The starting design was a helical minibinder of 93 residues, set against a winged helix-turn-helix transcriptional regulator from Staphylococcus.

Target sequence: QLCNRTLKSKWVLDIIFQLKISSLSFMQLLENIDGINKRILSLTLKKLKNEDIIKLANTEDKKYYLSNYGDTIFLIICELGYWNKENF

Starting design: SEERRQRLANQRIIARYAAGELRTELRFLRRFLRNHPDLQEYLGPKLDFLDRLLRYISEEERERLRAAAEAGDDDAIEAIMARVIARAEAAAQ

Modelled complex:
């Protein structure tokens, strides 16, 4: 089970989850994600963008959204979140 | 019950992987995990166990699982997986 003290992974998952619901701006993500600050959010978004998990819309709104790769990651993480080898 | 629901969810993951439906998704997930070591530590063993379990599914069972997954036939998936699990347990003795 993922722990809130587990470095950056909680916020990675939180960002992916939020962007699966809707495209969001930096300030909307900052408001929606409990416990994150501007510095951590900026670094995490840069990393996810470099990995092609998220994209930034080239529009005035400057909203982030999931790439096709990011959508796929969300899907399989949800499937494996319920996985327990002892209960198959 | 909660236990049956969890078991069926696990079996559906196995059935879809055996059918080849999750190959791209699992490759993408393994790539993602290389860049996120704490998630690799948590999710990697689940993927490895899934791969090992598939050694006990025959080609005939793989085809039947594919058909059941396409039809959404959870009862067929459970029946086939019960036989696979029994075979895997017998082989471990």
């Amino acid at each position: 089970q993922l722990c809130n003290r587990t470095l950056k992974s909680k916020w990675v998952l939180d960002i992916i989850f939020q962007l699966k619901i809707s495209s969001l701006s930096f300030m909307q993500l900052l408001e929606n994600i409990d416990g994150i600050n501007k510095r951590i959010l900026s670094l995490t978004l840069k990393k996810l963008k470099n990995e092609d998990i998220i994209k930034l819309a080239n529009t005035e709104d400057k909203k982030y959204y999931l790439s096709n790769y990011g959508d796929t990651i969300f899907l399989i993480i949800c499937e494996l979140g319920y996985w327990n080898k002892e209960n198959f | 019950s909660e236990e049956r629901r969890q078991r069926l969810a696990n079996q559906r993951i196995i059935a879809r992987y055996a059918a080849g439906e999750l190959r791209t998704e699992l490759r993408f997930l393994r790539r993602f995990l290389r860049n996120h070591p704490d998630l690799q530590e948590y999710l990697g063993p689940k993927l490895d166990f899934l791969d090992r379990l598939l050694r006990y599914i025959s080609e005939e069972e793989r085809e039947r699982l594919r058909a059941a997954a396409e039809a959404g036939d959870d009862d067929a998936i459970e029946a086939i997986m019960a036989r696979v699990i029994a075979r895997a347990e017998a082989a471990a003795q």

All structures and binding effects here were predicted by computation, and none was measured experimentally.

Binder helix 2 laid L29 and F32 on a hydrophobic surface formed by target V12, I53, I73, I76 and I77. Helix 3 ran from target S9 and L13 across to W83 and F88, while helix 1 covered the target from E79 onward.

## Trial 1

Predicted engagement of the target by the Q6I, E25V, N35E, L47P variant waned, and no reliable pose emerged. Binder L47 had rested on target L80, and a proline there probably disrupted helix 3. Binder N35 had lain against target E51, where glutamate would bring like charges together. The starting design remained the incumbent.

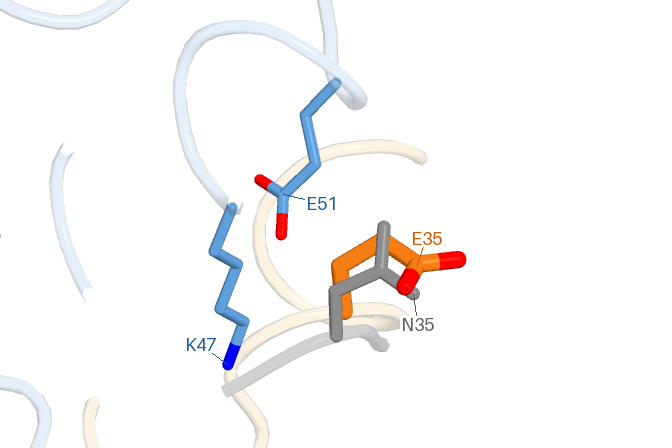
N35E is shown beside target K47 and E51, with the old side chain gray, the new one orange and target residues blue. In every panel, a dashed line is a polar contact in that particular model; the description keeps to bonds found in a majority of the models.

## Trial 2

Modeling suggested that, upon I13K, L39K and K46L, the binder lost much of its affinity. The variant could not be placed with confidence. Binder I13 had touched target E79 and L80, and binder L39 target L2, S9 and L13, so both lysines may have pushed charge onto largely nonpolar surfaces. Leucine also could not replace the hydrogen bonds from binder K46 to the target backbone at L80 and W83.

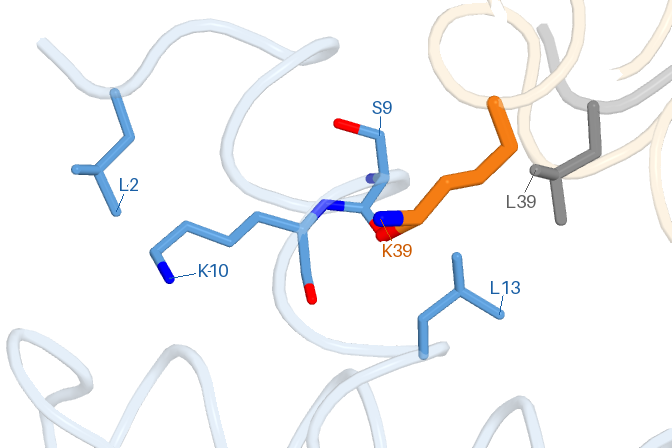
L39K is shown with target L2, S9, K10 and L13.

## Trial 3

For R7K, E25D and N35Y, the prediction was weaker binding than the incumbent's. Binder R7 had met target N87 and F88, E25 had met target T72 and I76, and N35 target K47 and E51. The shorter aspartate might have fallen out of reach, but without a dependable pose the cause stayed open.

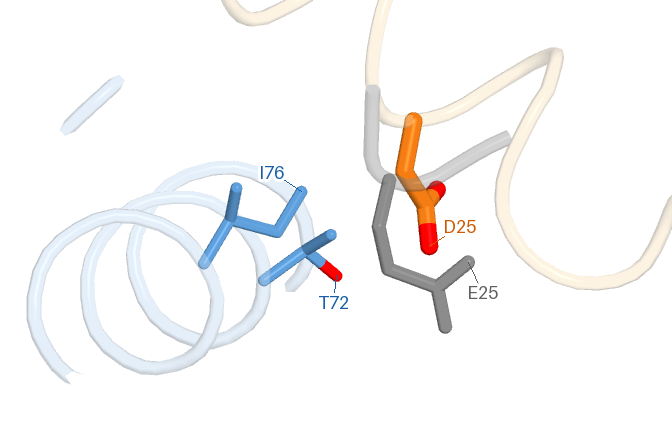
E25D is shown with target T72 and I76.

## Trial 4

If R7E, F28G, L29F and Y42E were made, the model indicated, binding would be greatly improved. Binder F29 kept the leucine's contacts with target I73, I76 and I77 and extended to L80, plausibly filling that hydrophobic surface better. Binder G28 gave up packing against target Y69 and T72 but kept the backbone hydrogen bond to Y69, which needs no side chain.

Binder E7 left the interface, and E42 only grazed target L2. Target W83 gained binder L50 as a partner and lost N10, which also let go of the target backbone at N84, and the salt bridge from binder R16 to target E79 disappeared. No single substitution could be credited, and all four were carried forward in the new incumbent.

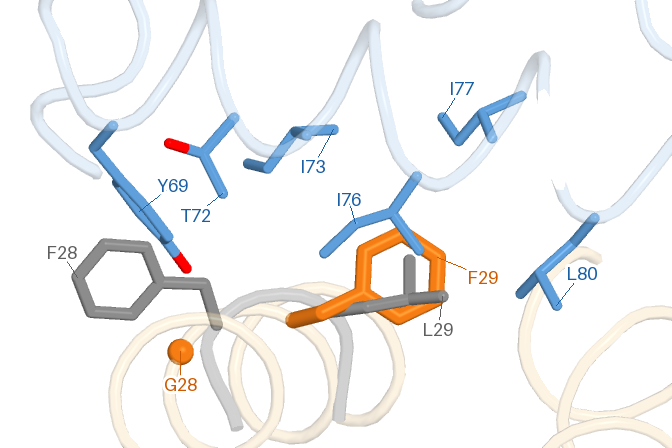
L29F and F28G are shown with target Y69, T72, I73, I76, I77 and L80.

## Trial 5

With A9T, F32Y and R52Y, computed engagement fell sharply, leaving no trustworthy pose. Binder A9 and R52 had contributed little contact, whereas F32 had nestled among target V12, I53, I73 and I77. Burying a tyrosine hydroxyl among those nonpolar side chains seemed the likeliest cost.

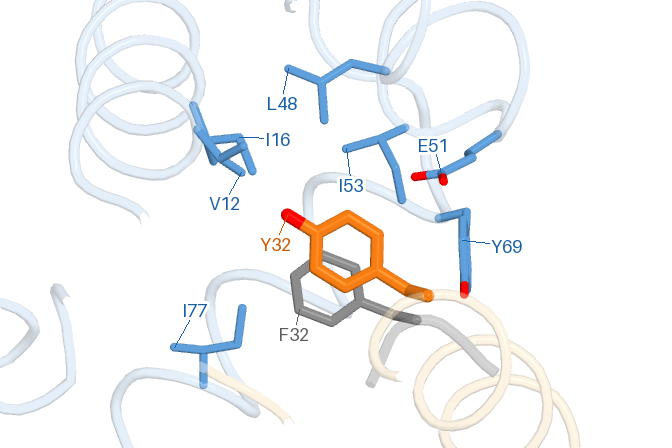
F32Y is shown with target residues including V12, I53, Y69 and I77.

## Trial 6

Upon I14T, L47A and I85V, the binder was predicted to lose affinity. T14 no longer reached target W83, A47 lost a marginal contact with target L80, and V85 only brushed W83. Trimming hydrophobic bulk may have loosened the binder's packing, outweighing new contacts from binder D38 to target R5 and binder L50 to target L80.

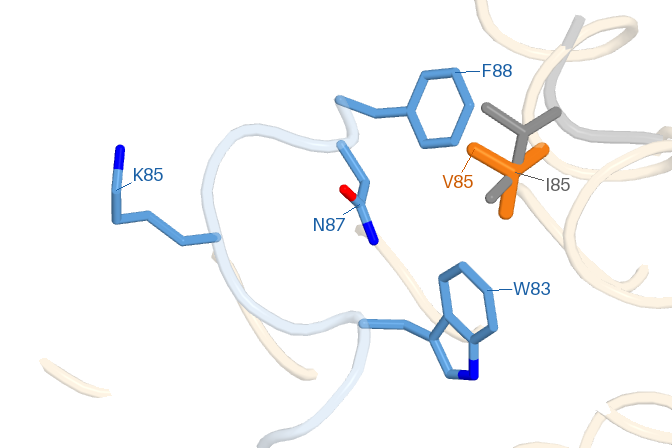
I85V is shown with target W83, K85, N87 and F88.

## Trial 7

For N35D, E42A, P45S and L50H, the prediction was much weaker binding, with no settled pose. Binder L50 had leaned on target W83, and histidine would make that contact more polar. D35, like the earlier E35, would put an acid beside target E51, suggesting repulsion in both cases.

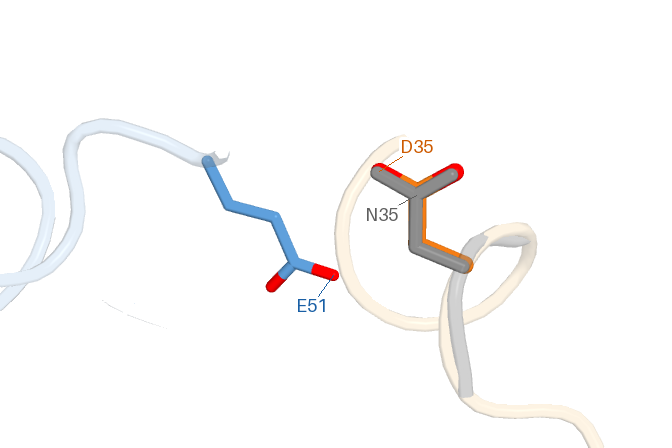
N35D is shown with target E51.

## Trial 8

If D38E, L39M and F49M were made, binding would be expected to suffer. Binder D38 had hydrogen-bonded to target S9, but the longer glutamate merely skimmed target T6 and S9. Binder M49 kept target F88 and lost W83, perhaps for want of an aromatic ring. Binder M39 added target V12, apparently too little to compensate.

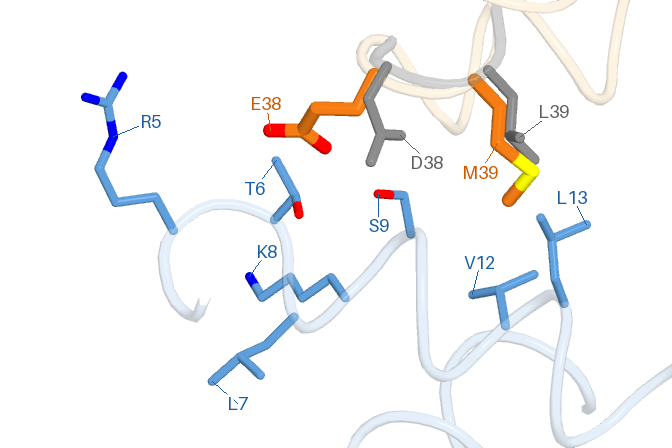
L39M and D38E are shown with target residues including T6, S9, V12 and L13.

## Trial 9

Modeled engagement by the Q6V, H36M, E42I variant dropped steeply, and its placement was uncertain. Binder H36 had fitted against target V12, K47 and E51, making a hydrogen bond to E51 that methionine could not donate. That was a plausible cause, though binder Q6 had also contacted target Y82.

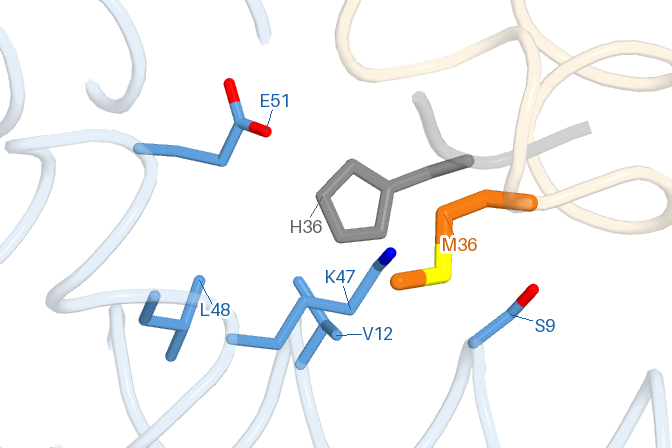
H36M is shown with target S9, V12, K47, L48 and E51.

## Trial 10

Modeling suggested that L26E, E42K and E89H cost the binder a great deal of affinity. All three positions lost their target partners, respectively I76, a faint touch on L2, and F88. Exchanging leucine for a carboxylate beside the hydrophobic target I76 looked especially unfavorable.

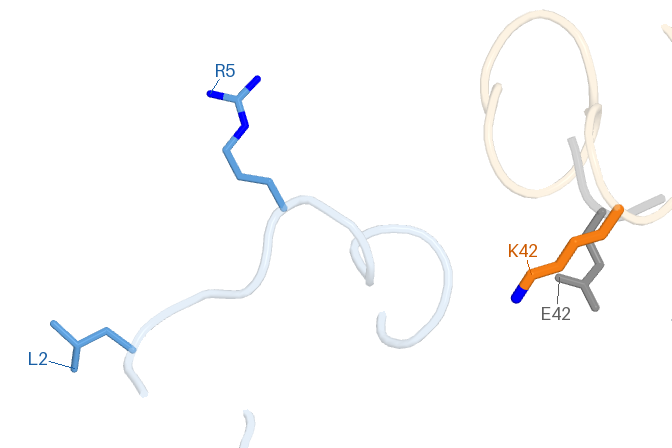
E42K is shown with target L2 and R5.

## Trial 11

For A9S, G28E and F29L, predicted binding was far below the incumbent's. Binder E28 restored packing against target Y69, and I14 picked up target F88, but binder S9 made no lasting contact and L29 fell short of target L80. This supported a role for the ring at position 29 without separating it from the glycine next door.

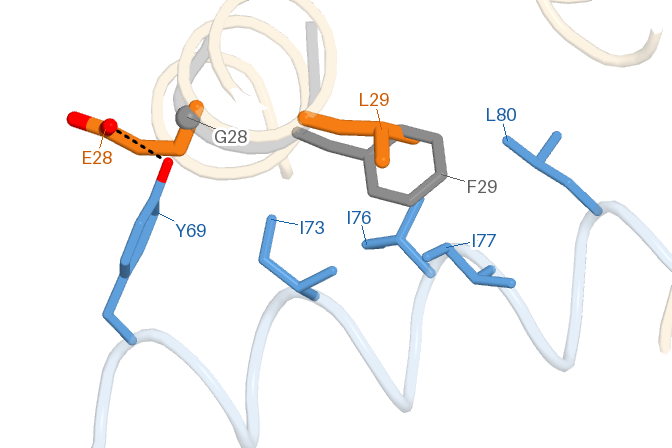
F29L and G28E are shown with target Y69, I73, I76, I77 and L80.

## Trial 12

With Q6T, N10V, F29L and E42K, binding was expected to be compromised. Binder L29 again missed target L80, and F32 lost its backbone hydrogen bond to target Y69. Those losses may have outweighed new packing by binder V10 on target E79 and W83, and by binder L43 on target L80.

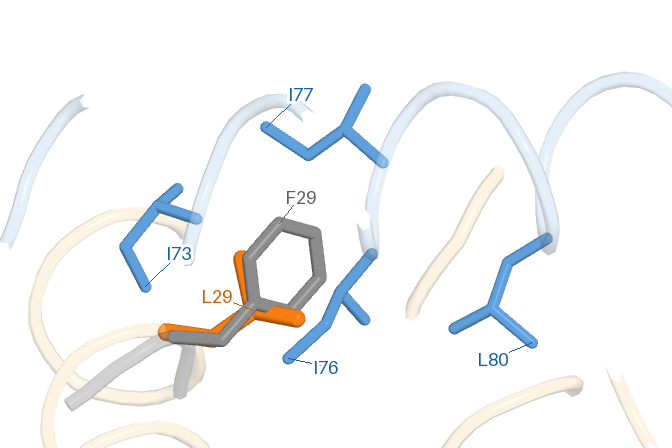
F29L is shown with target I73, I76, I77 and L80.

## Trial 13

Computed engagement by the I13K, D38H, E42D variant declined. Binder H38 lost the aspartate's hydrogen bonds to target S9, and K13 kept target E79 but lost L75. The binder also shifted, parting F29 from target L80, and F49 and L50 from target W83. As in trial 8, the short aspartate seemed the better match for the serine.

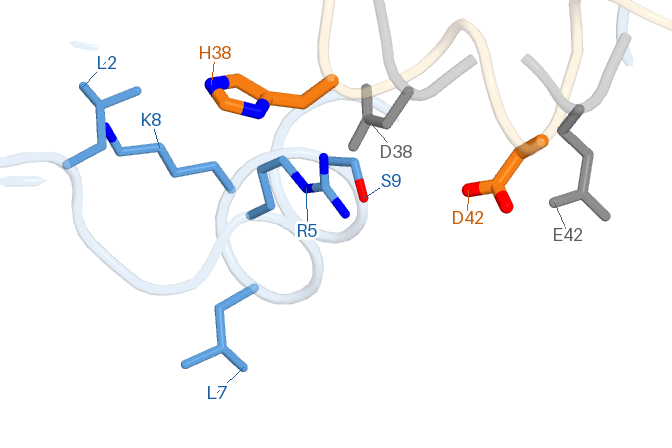
D38H and E42D are shown with target L2, R5, L7, K8 and S9.

## Trial 14

Upon L26A, R31K and F49P, modeled affinity fell a long way, and no convincing complex formed. Proline removed the ring that had met target W83 and F88 and probably distorted binder helix 3. Alanine also shortened a side chain that had reached target I76.

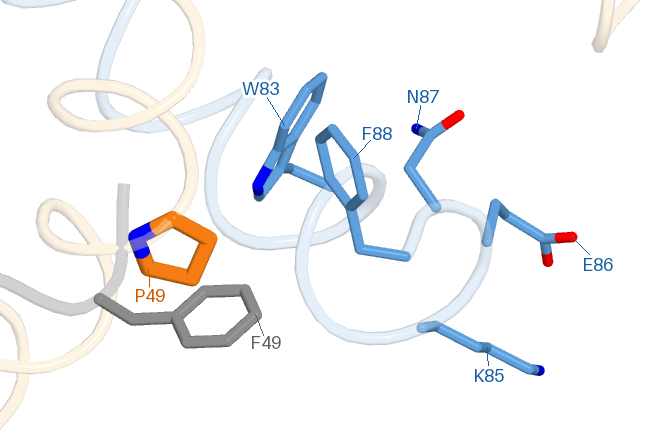
F49P is shown with target W83, K85, E86, N87 and F88.

## Trial 15

For A9I, F29M and F32I, the prediction was greatly weakened binding, with the pose unresolved. The two binder phenylalanines had together covered target V12, I53, I73, I76, I77 and L80. Both replacements were hydrophobic, so ring size and shape probably mattered too, although an effect of I9 could not be excluded.

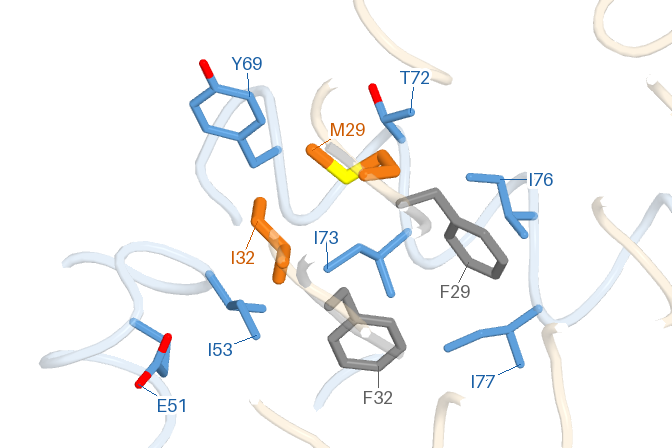
F32I and F29M are shown with target residues including I53, Y69, I73, I76 and I77.

## Trial 16

If L22D, L39F and F49Y were made, binding would be expected to improve. Binder F39 kept target S9 and L13 and added V12 and I77. Methionine had also reached V12, so the ring's further reach to I77 may have been the useful part. Binder Y49 preserved aromatic packing with target W83 and F88, while D22 stayed off the interface.

Target E79 regained its salt bridge with binder R16 and accepted a hydrogen bond from binder Y17, and binder N10 returned to target W83. This variant became the incumbent.

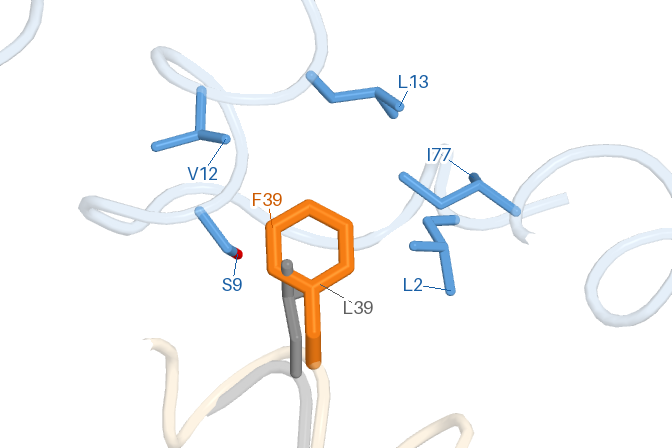
L39F is shown with target L2, S9, V12, L13 and I77.

## Trial 17

Predicted engagement by the I14L, A19S, L53N variant intensified. None of the new side chains held a steady target contact, and position 14 lost target W83, so their own contacts did not explain the gain. Helix 1 may have resettled: binder Q6 hydrogen-bonded to the target backbone at N84, binder N10 did so to target W83, and binder R16 replaced I13 in packing against target E79. All three substitutions were kept.

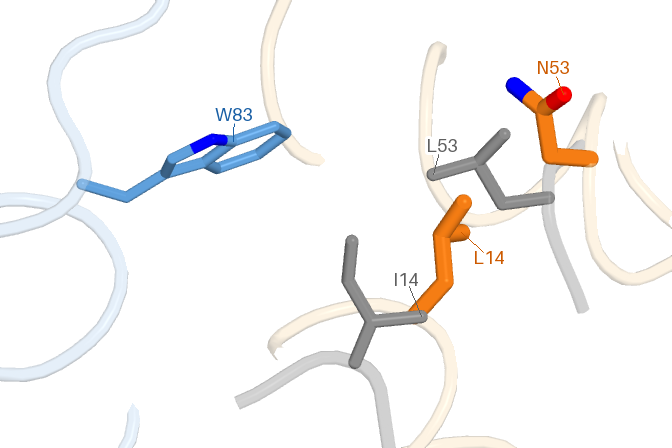
I14L and L53N are shown with target W83.

## The final design

The trial 17 variant was the best overall, with a confidently modeled interface and far better predicted binding than the start. It carried R7E, I14L, A19S, L22D, F28G, L29F, L39F, Y42E, F49Y and L53N.

Final sequence: SEERRQELANQRILARYASGEDRTELRGFRRFLRNHPDFQEELGPKLDYLDRNLRYISEEERERLRAAAEAGDDDAIEAIMARVIARAEAAAQ

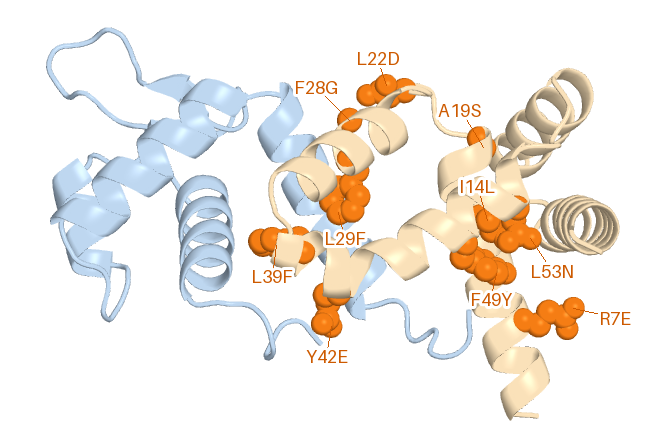
The whole final complex is shown with the target pale blue, the binder pale orange and side chains that differ from the start as orange spheres.

## What this target wants

Substitutions always came in groups, so preferences at single positions remained inferences. The predictions favored phenylalanines at binder positions 29, 32 and 39, covering the hydrophobic surface of target V12, L13, I53, I73, I76, I77 and L80. Around target W83 and F88, they favored an aromatic residue at binder position 49 with leucine at 50. Glycine sufficed at 28, where the backbone bonded to target Y69.

The favored designs surrounded this packing with polar contacts: binder H36 to target E51, binder D38 to target T6 and S9, binder R16 and Y17 to target E79, binder N10 to target W83, and binder Q6 and K46 to the target backbone. The predictions disfavored variants with proline in helix 3, charge at binder positions 13, 26 or 39, an acid at 35, tyrosine at 32, or nonaromatic replacements for the rings at 29, 32 and 49.